The surface covered by the binder lies toward the C-terminus of FabG, a 3-oxoacyl-[acyl-carrier-protein] reductase from Pseudomonadota. It is largely helical and hydrophobic, with arginines among its leucines and aromatic rings. All structures and effects on binding described here are computational predictions, and none has been measured.

Target sequence: MTLRLNPAIADWRARRVWVIGASSGIGAALADELLQAGAEVILSARRAEPMRMLAAGCPGARVETLDVTDPAAWQAAWSHLEAAGALPDFVVFCAADYRPQTCLDLYAEETRRLLDTNLLGVYHGLEVVLPTLARQGRGGVALVASVAGYAGLPGAVVYGPGKAALINLAEILYTELRPRGVAVYLINPGFVATPLTAKNAFAMPALLTPRQAARHIMRGLERGAFEIHFPLRFTVWLKLLRLLPYRLRLPLLARLARP

Starting binder, 86 residues: SERDKEIAARLFEIYFEFARSGDPDNPEIIARLAELFGDDDDLIRQYREGKLSAIELVALALFHAFQPFDDDEIAEILARVARELR

Predicted starting complex, target first:
């Protein structure tokens, strides 16, 4: 029997979930799974059209366009939801951008852009959302990080550190918010870009479809897990690398990343 | 199969011992891997040909040992290893 770190969720129909990054990928698939399970879902991303297509024919869906890098847009979105009586119980931070990038490809403008989306955007959302959730003593937040945050993987020079920061942040949020009755989830998908896989040594790409990933996330949320990571055949192996001292870990990481 | 799960559990134990020793060239660990897979195993052969370091051999062996299993089966293997360590 697994120790439960968050409350279980037995019925999505009593929940309103804000999915940030809902226009594509995992976020879109998760929004769809939640709607099919009977949750009310607020879909947010920069582009309205993909979200309106997903929301079509779904009375529980609400589209709220949002640029996560803009603190004023967060405040405006929150105000719109409050005025409509549609404030969320849960917020899933799934907005991210990825670019394969080595350390010799660093540009200040691109570095800022990626971190603004992948890391600071989460902070902007938390600033707006957490006071209400903490006061109510219920609901939760979920941070979608990545297995790329587990260890220093070549080819992810900005993405990896941003996701590692989210992993640490989720742990901090858990320790501070669980005593106040607010659930905190860390989601680490095994979707790993091509630069992560060594050629013949790792002929296995980390490929779940967005729908498969969304189903793993739904199950982990329902079970009350803190860390939701998948597929275990890959994530457990990566976690084992963290047990190695640097004199063993670093040569292995360098070898695994060779094209 | 139960044999495949046993192999995965033994590789976990070898991996932890490798990690604790900190010695990338520990010959006892290589002997245990050869005993588990046989000297004709492709990864063992690549190690002996100098194409893999010892830690690469162990890490790849463990990676491949996990691939047949779904999440429930990986969790079962982890539980088995945890019980045997205690």
């Amino acid at each position: 029997m697994t120790l439960r770190l968050n409350p279980a969720i037995a019925d999505w129909r009593a929940r309103r979930v804000w999915v940030i990054g809902a226009s594509s990928g995992i976020g879109a698939a998760l929004a769809d799974e939640l709607l099919q399970a009977g949750a009310e879902v607020i879909l947010s991303a920069r582009r309205a059209e993909p979200m309106r297509m997903l929301a079509a024919g779904c009375p529980g869906a609400r589209v709220e366009t949002l640029d996560v890098t803009d603190p004023a847009a967060w405040q405006a979105a929150w105000s719109h939801l409050e005025a409509a009586g549609a404030l969320p119980d849960f917020v899933v931070f799934c907005a991210a951008d990825y670019r394969p990038q080595t350390c010799l490809d660093l540009y200040a403008e691109e570095t800022r852009r990626l971190l603004d989306t992948n890391l600071l955007g989460v902070y902007h959302g938390l600033e707006v959302v957490l006071p209400t959730l903490a006061r109510q003593g219920r609901g939760g937040v979920a941070l979608v990080a990545s297995v790329a945050g587990y260890a220093g993987l070549p080819g992810a020079v900005v993405y990896g550190p941003g996701k590692a920061a989210l992993i640490n942040l989720a742990e901090i949020l858990y320790t501070e918010l669980r005593p106040r009755g607010v659930a905190v989830y860390l989601i680490n998908p095994g979707f790993v870009a091509t630069p992560l896989t060594a050629k013949n040594a790792f002929a296995m790409p980390a490929l779940l479809t967005p729908r498969q990933a969304a189903r793993h996330i739904m199950r982990g949320l329902e079970r009350g897990a803190f860390e939701i990571h998948f597929p275990l055949r890959f994530t457990v192996w990566l976690k084992l690398l963290r047990l190695l001292p640097y004199r063993l870990r670093l040569p292995l990481l360098a070898r695994l990343a060779r094209p | 199969s139960e044999r495949d799960k046993e192999i995965a559990a033994r590789l976990f134990e070898i991996y932890f011992e490798f990690a604790r020793s900190g010695d990338p060239d520990n010959p006892e660990i290589i002997a245990r891997l050869a005993e588990l897979f046989g000297d004709d195993d492709d990864l063992i052969r690549q190690y002996r040909e100098g194409k893999l370091s010892a830690i690469e051999l162990v890490a790849l062996a463990l990676f491949h040992a996990f691939q047949p299993f779904d999440d429930d089966e990986i969790a079962e293997i982890l539980a088995r290893v945890a019980r045997e360590l205690r």

Binder helix 1 lies against target Leu240, Leu243 and Leu244, helix 4 crosses Trp237 and Leu252, and helix 5 meets Leu232 and Val236. Throughout, residues numbered above 86 belong to the target, and the rest to the binder. Each variant is built on and compared with the baseline, the best design so far.

## Variant 1: positions 55, 63 and 66

Together, I55L, F63L and F66D are predicted to impair binding severely. No reliable pose emerges. In the baseline, binder Phe63 and Phe66 both rest on target Trp237, and Phe66 also covers Arg233, Val236 and Leu240. A carboxylate probably suits this mostly nonpolar site poorly.

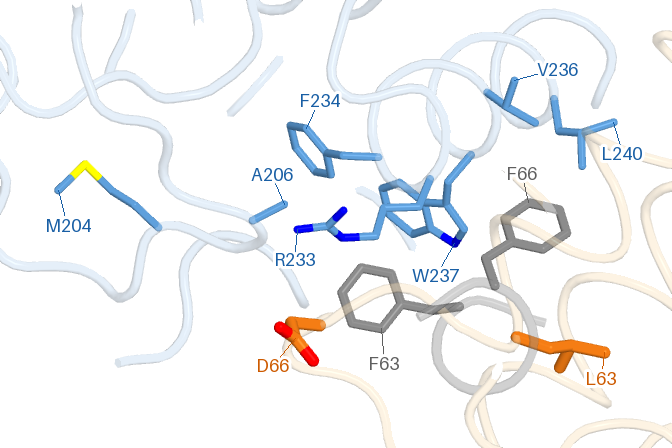
F63L and F66D near Trp237 and Leu240, with old side chains gray, new ones orange and target residues blue. Only one of the repeated predictions is pictured each time, with dashes for its possible hydrogen bonds; the text goes by what most predictions agree on, which may be fewer bonds.

## Variant 2: positions 55, 62 and 63

The calculation strongly disfavors I55V, L62G and F63L. Gly62 makes a backbone hydrogen bond to Trp237 but has no side chain to pack there, while Leu63 only grazes the ring. Despite new contacts elsewhere, the thinner cover over this tryptophan may be costly.

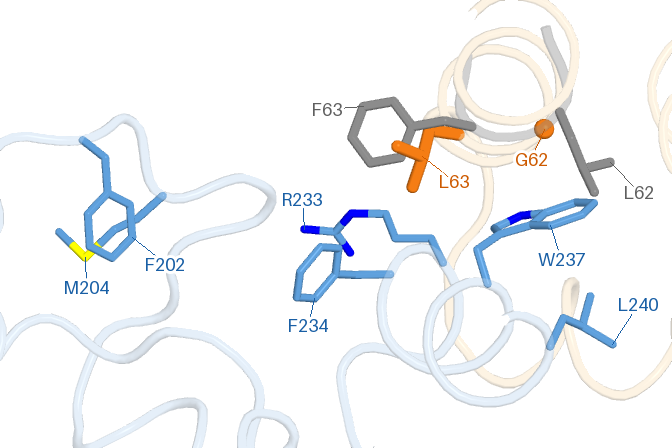
F63L and L62G beside target Phe234 and Trp237.

## Variant 3: positions 56, 62 and 69

With E56D, L62Y and F69Q, predicted binding is greatly reduced, and the binder's placement becomes uncertain. The shorter aspartate may miss the salt bridge that Glu56 makes with Arg255, and tyrosine may crowd Trp237 where Leu62 fits.

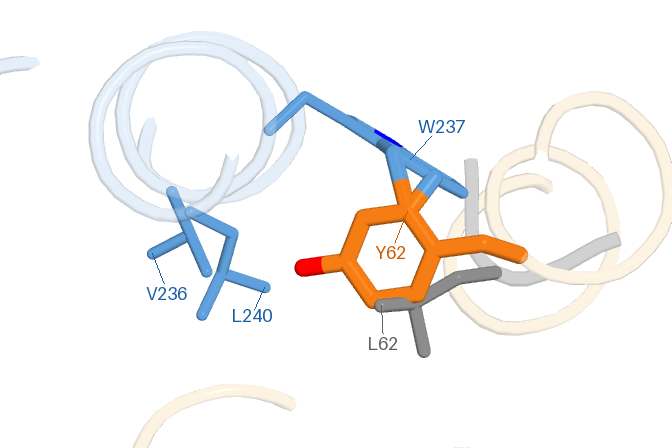
L62Y near target Val236, Trp237 and Leu240.

## Variant 4: positions 12 and 86

The pair F12M and R86Q is predicted to improve binding and becomes the baseline. Met12 packs against Leu240 as phenylalanine did, position 86 still has no lasting target contact, and Gly22 loses its backbone hydrogen bond to Arg247. Flexible methionine may fit more easily, but the contacts do not explain the gain.

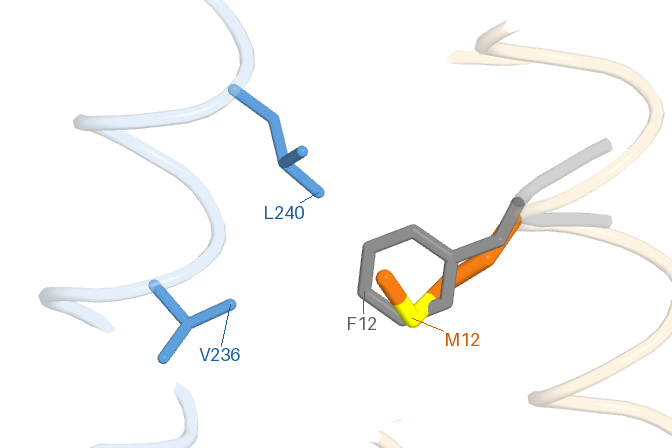
F12M beside target Val236 and Leu240.

## Variant 5: positions 63 and 66

Combining F63I with F66Y is computed to be highly unfavorable. No dependable pose is found. Isoleucine lacks the flat face that Phe63 now presents to Met204, Phe234 and Trp237, and tyrosine brings a hydroxyl that may be difficult to bury. Either could be responsible.

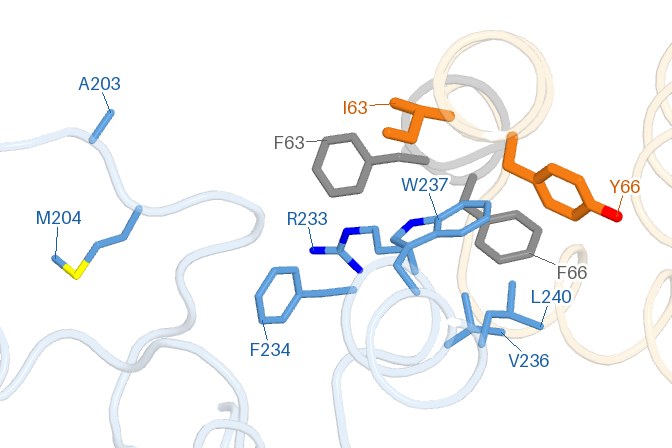
F66Y and F63I near target Met204, Phe234, Trp237 and Leu240.

## Variant 6: positions 67 and 71

Q67Y and D71L are predicted to weaken binding sharply, leaving the pose unresolved. Gln67 only brushes Arg233, whereas the baseline's Asp71 hydrogen-bonds to His216 and the Leu232 backbone. Leucine's side chain can form neither bond, so a polar anchor is probably lost.

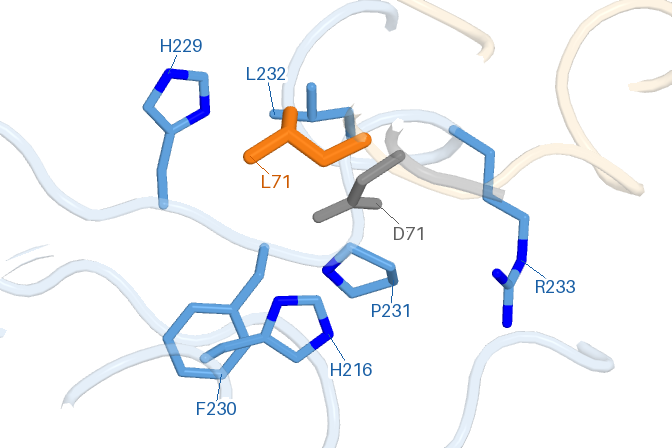
D71L near target His216 and Leu232, with the variant laid onto the earlier design's pose.

## Variant 7: positions 66, 69 and 71

Predicted binding falls steeply with F66H, F69I and D71Q. Again the model cannot place the binder reliably. Histidine makes the ring facing Trp237 smaller and more polar, while glutamine lacks the charge and short reach of Asp71. Phe69 has little contact to lose.

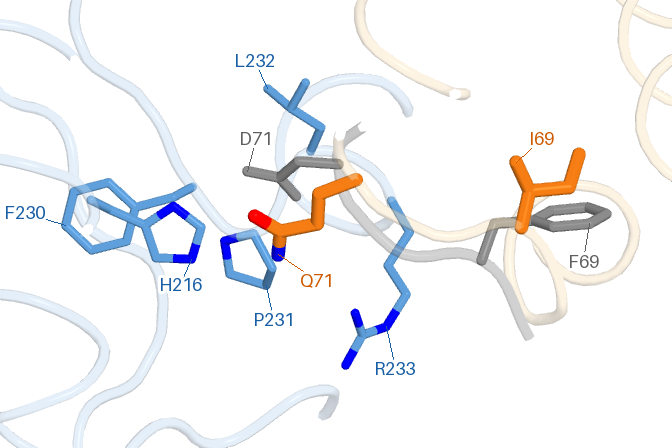
D71Q and F69I near target His216, Leu232 and Arg233.

## Variant 8: positions 59, 63 and 69

The set A59L, F63W and F69Y is heavily disfavored by the calculation. Leu59 adds packing on Trp237, and Trp63 trades Met204 for Pro205. However, Leu62 leaves Trp237, Phe16 leaves Leu243, and Tyr15 loses its hydrogen bond to the Leu241 backbone. The added bulk may displace these neighbors.

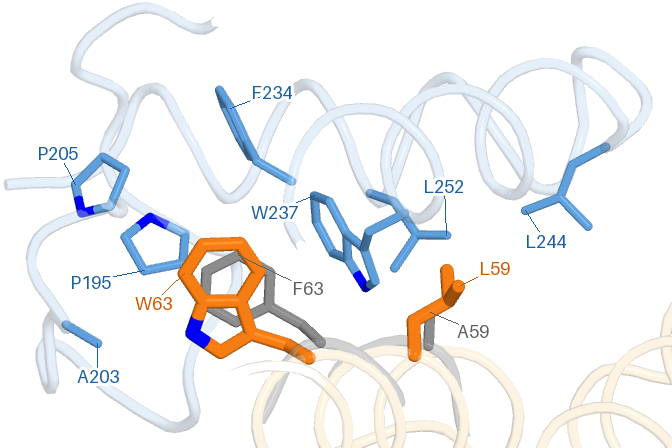
F63W and A59L near target Pro205, Trp237 and Leu252.

## Variant 9: positions 15, 20 and 55

Y15V, R20K and I55V are predicted to strengthen binding, and all three enter the baseline. Val15 gives up tyrosine's hydrogen bonds and Leu244 contact but retains Leu240. Val55 stays on Leu244, and Lys20 makes no lasting target contact. Phe18 now reaches Leu248 and Gly22 regains Arg247, suggesting that smaller side chains let helix 1 settle more favorably.

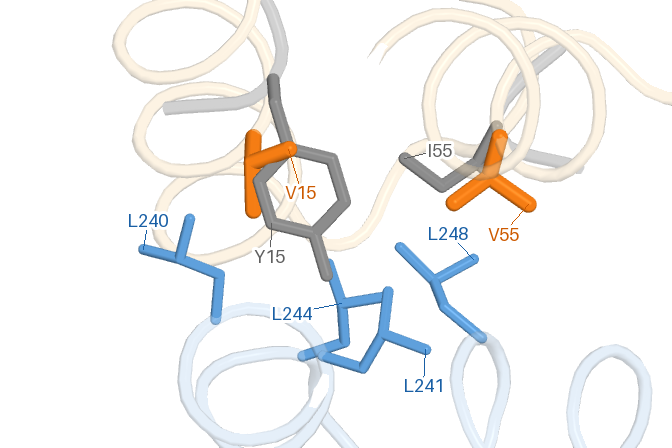
Y15V and I55V beside target Leu240, Leu241, Leu244 and Leu248.

## Variant 10: positions 16 and 19

F16R with A19D is predicted to impair binding greatly. No credible pose results. Phe16 and Ala19 both lie on Leu243, with Phe16 also on Leu240, and these leucines would offer little compensation for stripping water from charged groups.

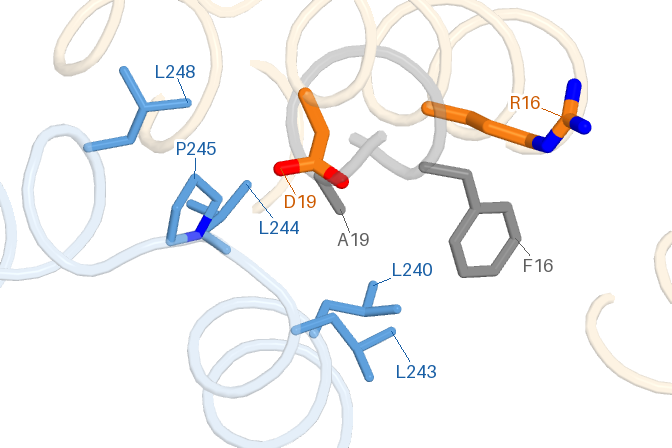
A19D and F16R near target Leu240 and Leu243.

## Variant 11: positions 7, 36 and 60

Predicted binding is improved by I7K, L36V and L60F, which are carried forward. Where Leu60 touches Leu196 in the baseline, Phe60 packs against Phe202, Leu252 and Arg255, plausibly because its broad ring can span them. Positions 7 and 36 have no persistent target contact, making L60F the likeliest contributor, although it is not tested alone.

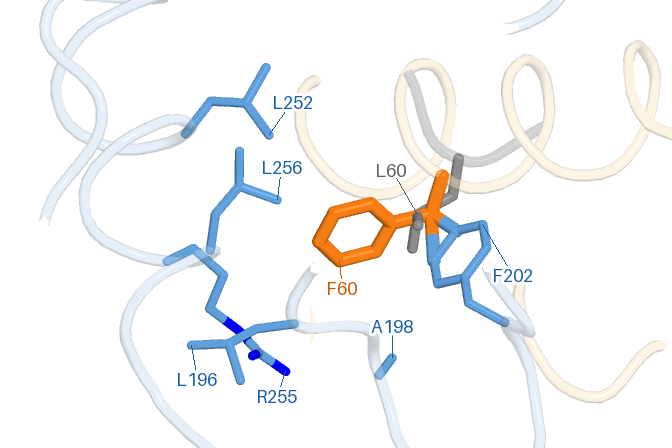
L60F among target Leu196, Phe202, Leu252 and Arg255.

## Variant 12: positions 46, 66 and 74

Q46A, F66L and I74V are computed to be very unfavorable. Leu66 retains only Arg233, Val74 loses Val236, and Ala46 drops a marginal contact with Lys199. The pose shifts, and Met12 and Val15 leave Leu240. Hydrophobicity alone therefore seems insufficient without the reach of the original side chains.

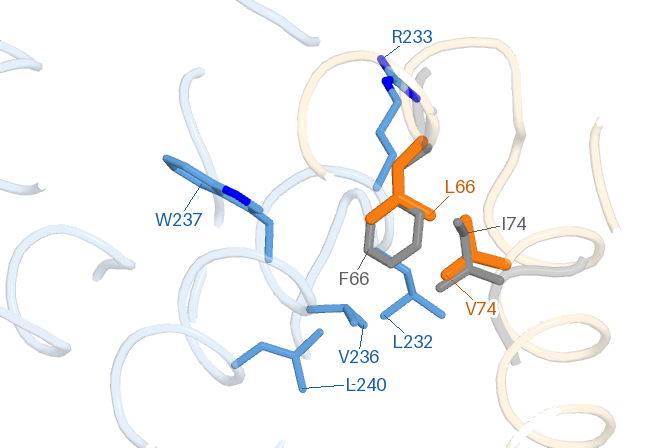
F66L and I74V near target Arg233, Val236 and Trp237.

## Variant 13: positions 15, 24 and 66

The calculation weighs heavily against V15A, P24N and F66N, and yields no trustworthy pose. Each reduces nonpolar surface at a contact: Val15 with Leu240, Pro24 with Leu248, and Phe66 with the patch around Trp237. Their effects cannot be separated.

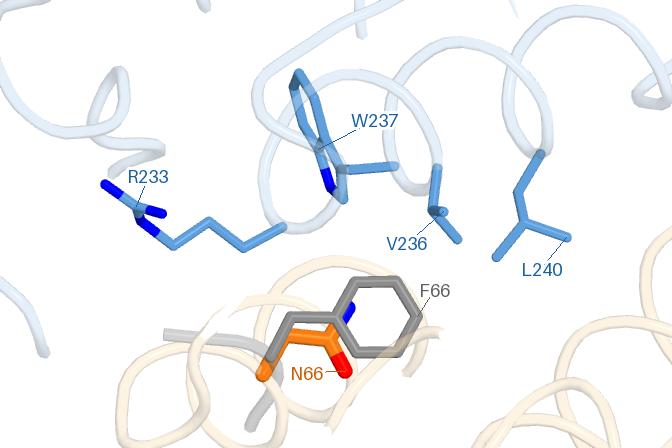
F66N near target Arg233, Val236, Trp237 and Leu240.

## Variant 14: positions 16 and 61

Introducing F16M and A61I greatly reduces predicted binding. Met16 loses Leu240 and scarcely reaches Leu243, while Glu56 and Phe60 leave Leu252. Methionine may cover the leucines less well than a ring does, though Ile61, which lacks stable target contacts, could also disturb the binder's own packing.

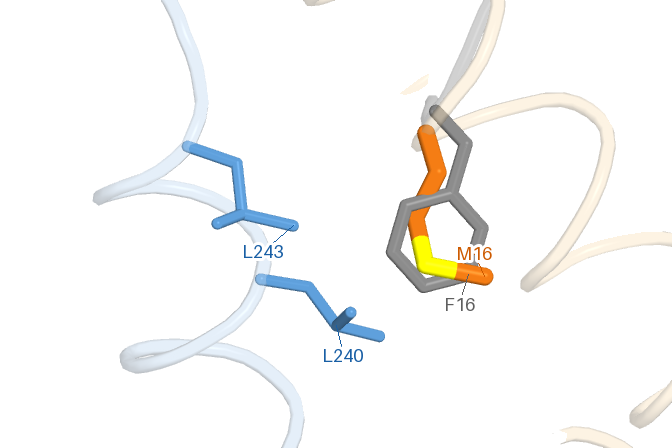
F16M beside target Leu240 and Leu243.

## Variant 15: positions 12, 55 and 60

M12E, V55I and F60I are predicted to weaken binding considerably. Glu12, Val15 and Phe16 all come away from Leu240, consistent with a charge being unwelcome there. Ile55 keeps Leu248, while Ile60 gains Ala201 but loses Arg255. New hydrogen bonds from Gln46 and Gln67 apparently do not compensate.

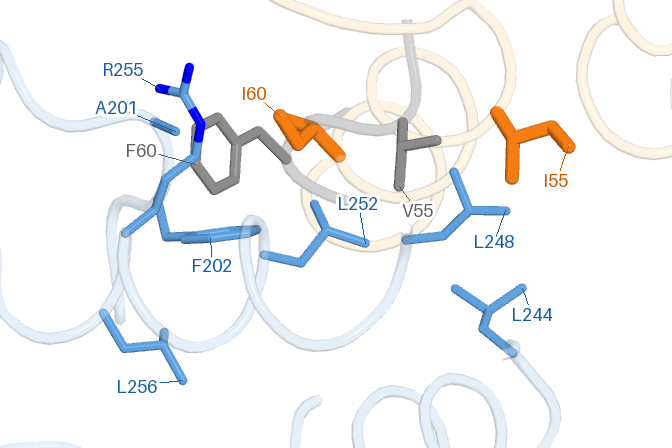
F60I and V55I near target Phe202, Leu248, Leu252 and Arg255.

## Variant 16: positions 58 and 74

The pair V58A and I74V is strongly disfavored by the calculation. Val74 again misses Val236, and Met12, Val15 and Phe16 lose Leu240. Position 58 has no consistent target contact, so alanine there may act by loosening the binder's fold.

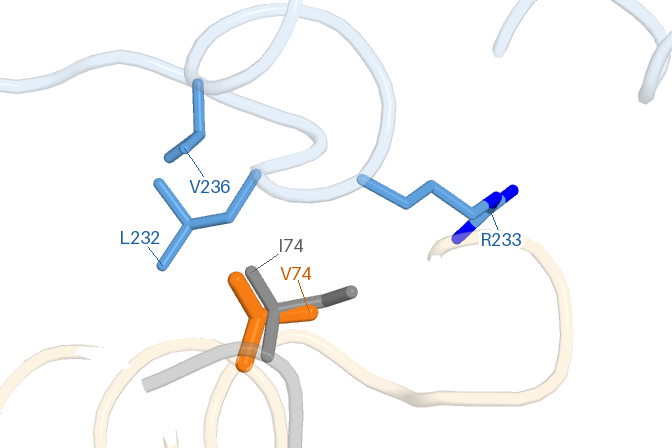
I74V beside target Leu232, Arg233 and Val236.

## Variant 17: positions 15, 63 and 71

V15A, F63P and D71K are predicted to impair binding severely, with no well-defined pose. Alanine offers less surface to Leu240, proline removes the ring on Trp237 and may distort helix 4, and lysine reverses the charge facing His216.

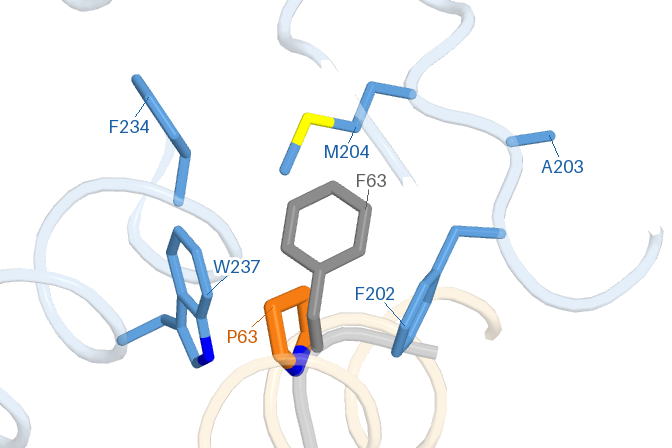
F63P near target Phe202, Phe234 and Trp237, with the variant laid onto the earlier design's pose.

## The resulting design

Variant 11 is the best overall, with a confidently modelled interface and much better predicted binding than the starting binder. It carries I7K, F12M, Y15V, R20K, L36V, I55V, L60F and R86Q.

Final sequence: SERDKEKAARLMEIVFEFAKSGDPDNPEIIARLAEVFGDDDDLIRQYREGKLSAVELVAFALFHAFQPFDDDEIAEILARVARELQ

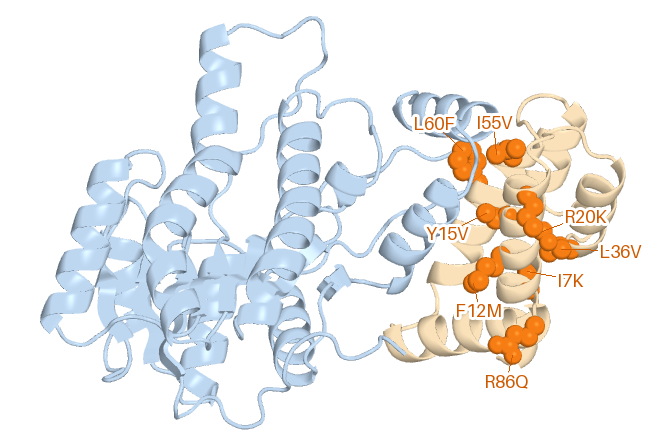
The final complex, with the target pale blue, the binder pale orange and side chains that differ from the start as orange spheres.

Because substitutions always come in groups, preferences at single positions remain inferences. The predictions favor a close hydrophobic fit around target Trp237, with phenylalanine at binder positions 63 and 66, leucine at 62 and a small alanine at 59. Along the target's leucines, they favor methionine at 12, valine at 15 and 55, phenylalanine at 16 and alanine at 19. Phenylalanine at 60 spans Phe202, Leu252 and Arg255, and isoleucine at 74 reaches Val236. The polar side chains to retain are Asp71, which bonds to His216 and the Leu232 backbone, and Glu56 beside Arg255.

The calculations disfavor designs that put charges against Leu240 or Leu243, replace Phe63, Phe66 or Asp71, shorten Ile74, or add bulk around Trp237.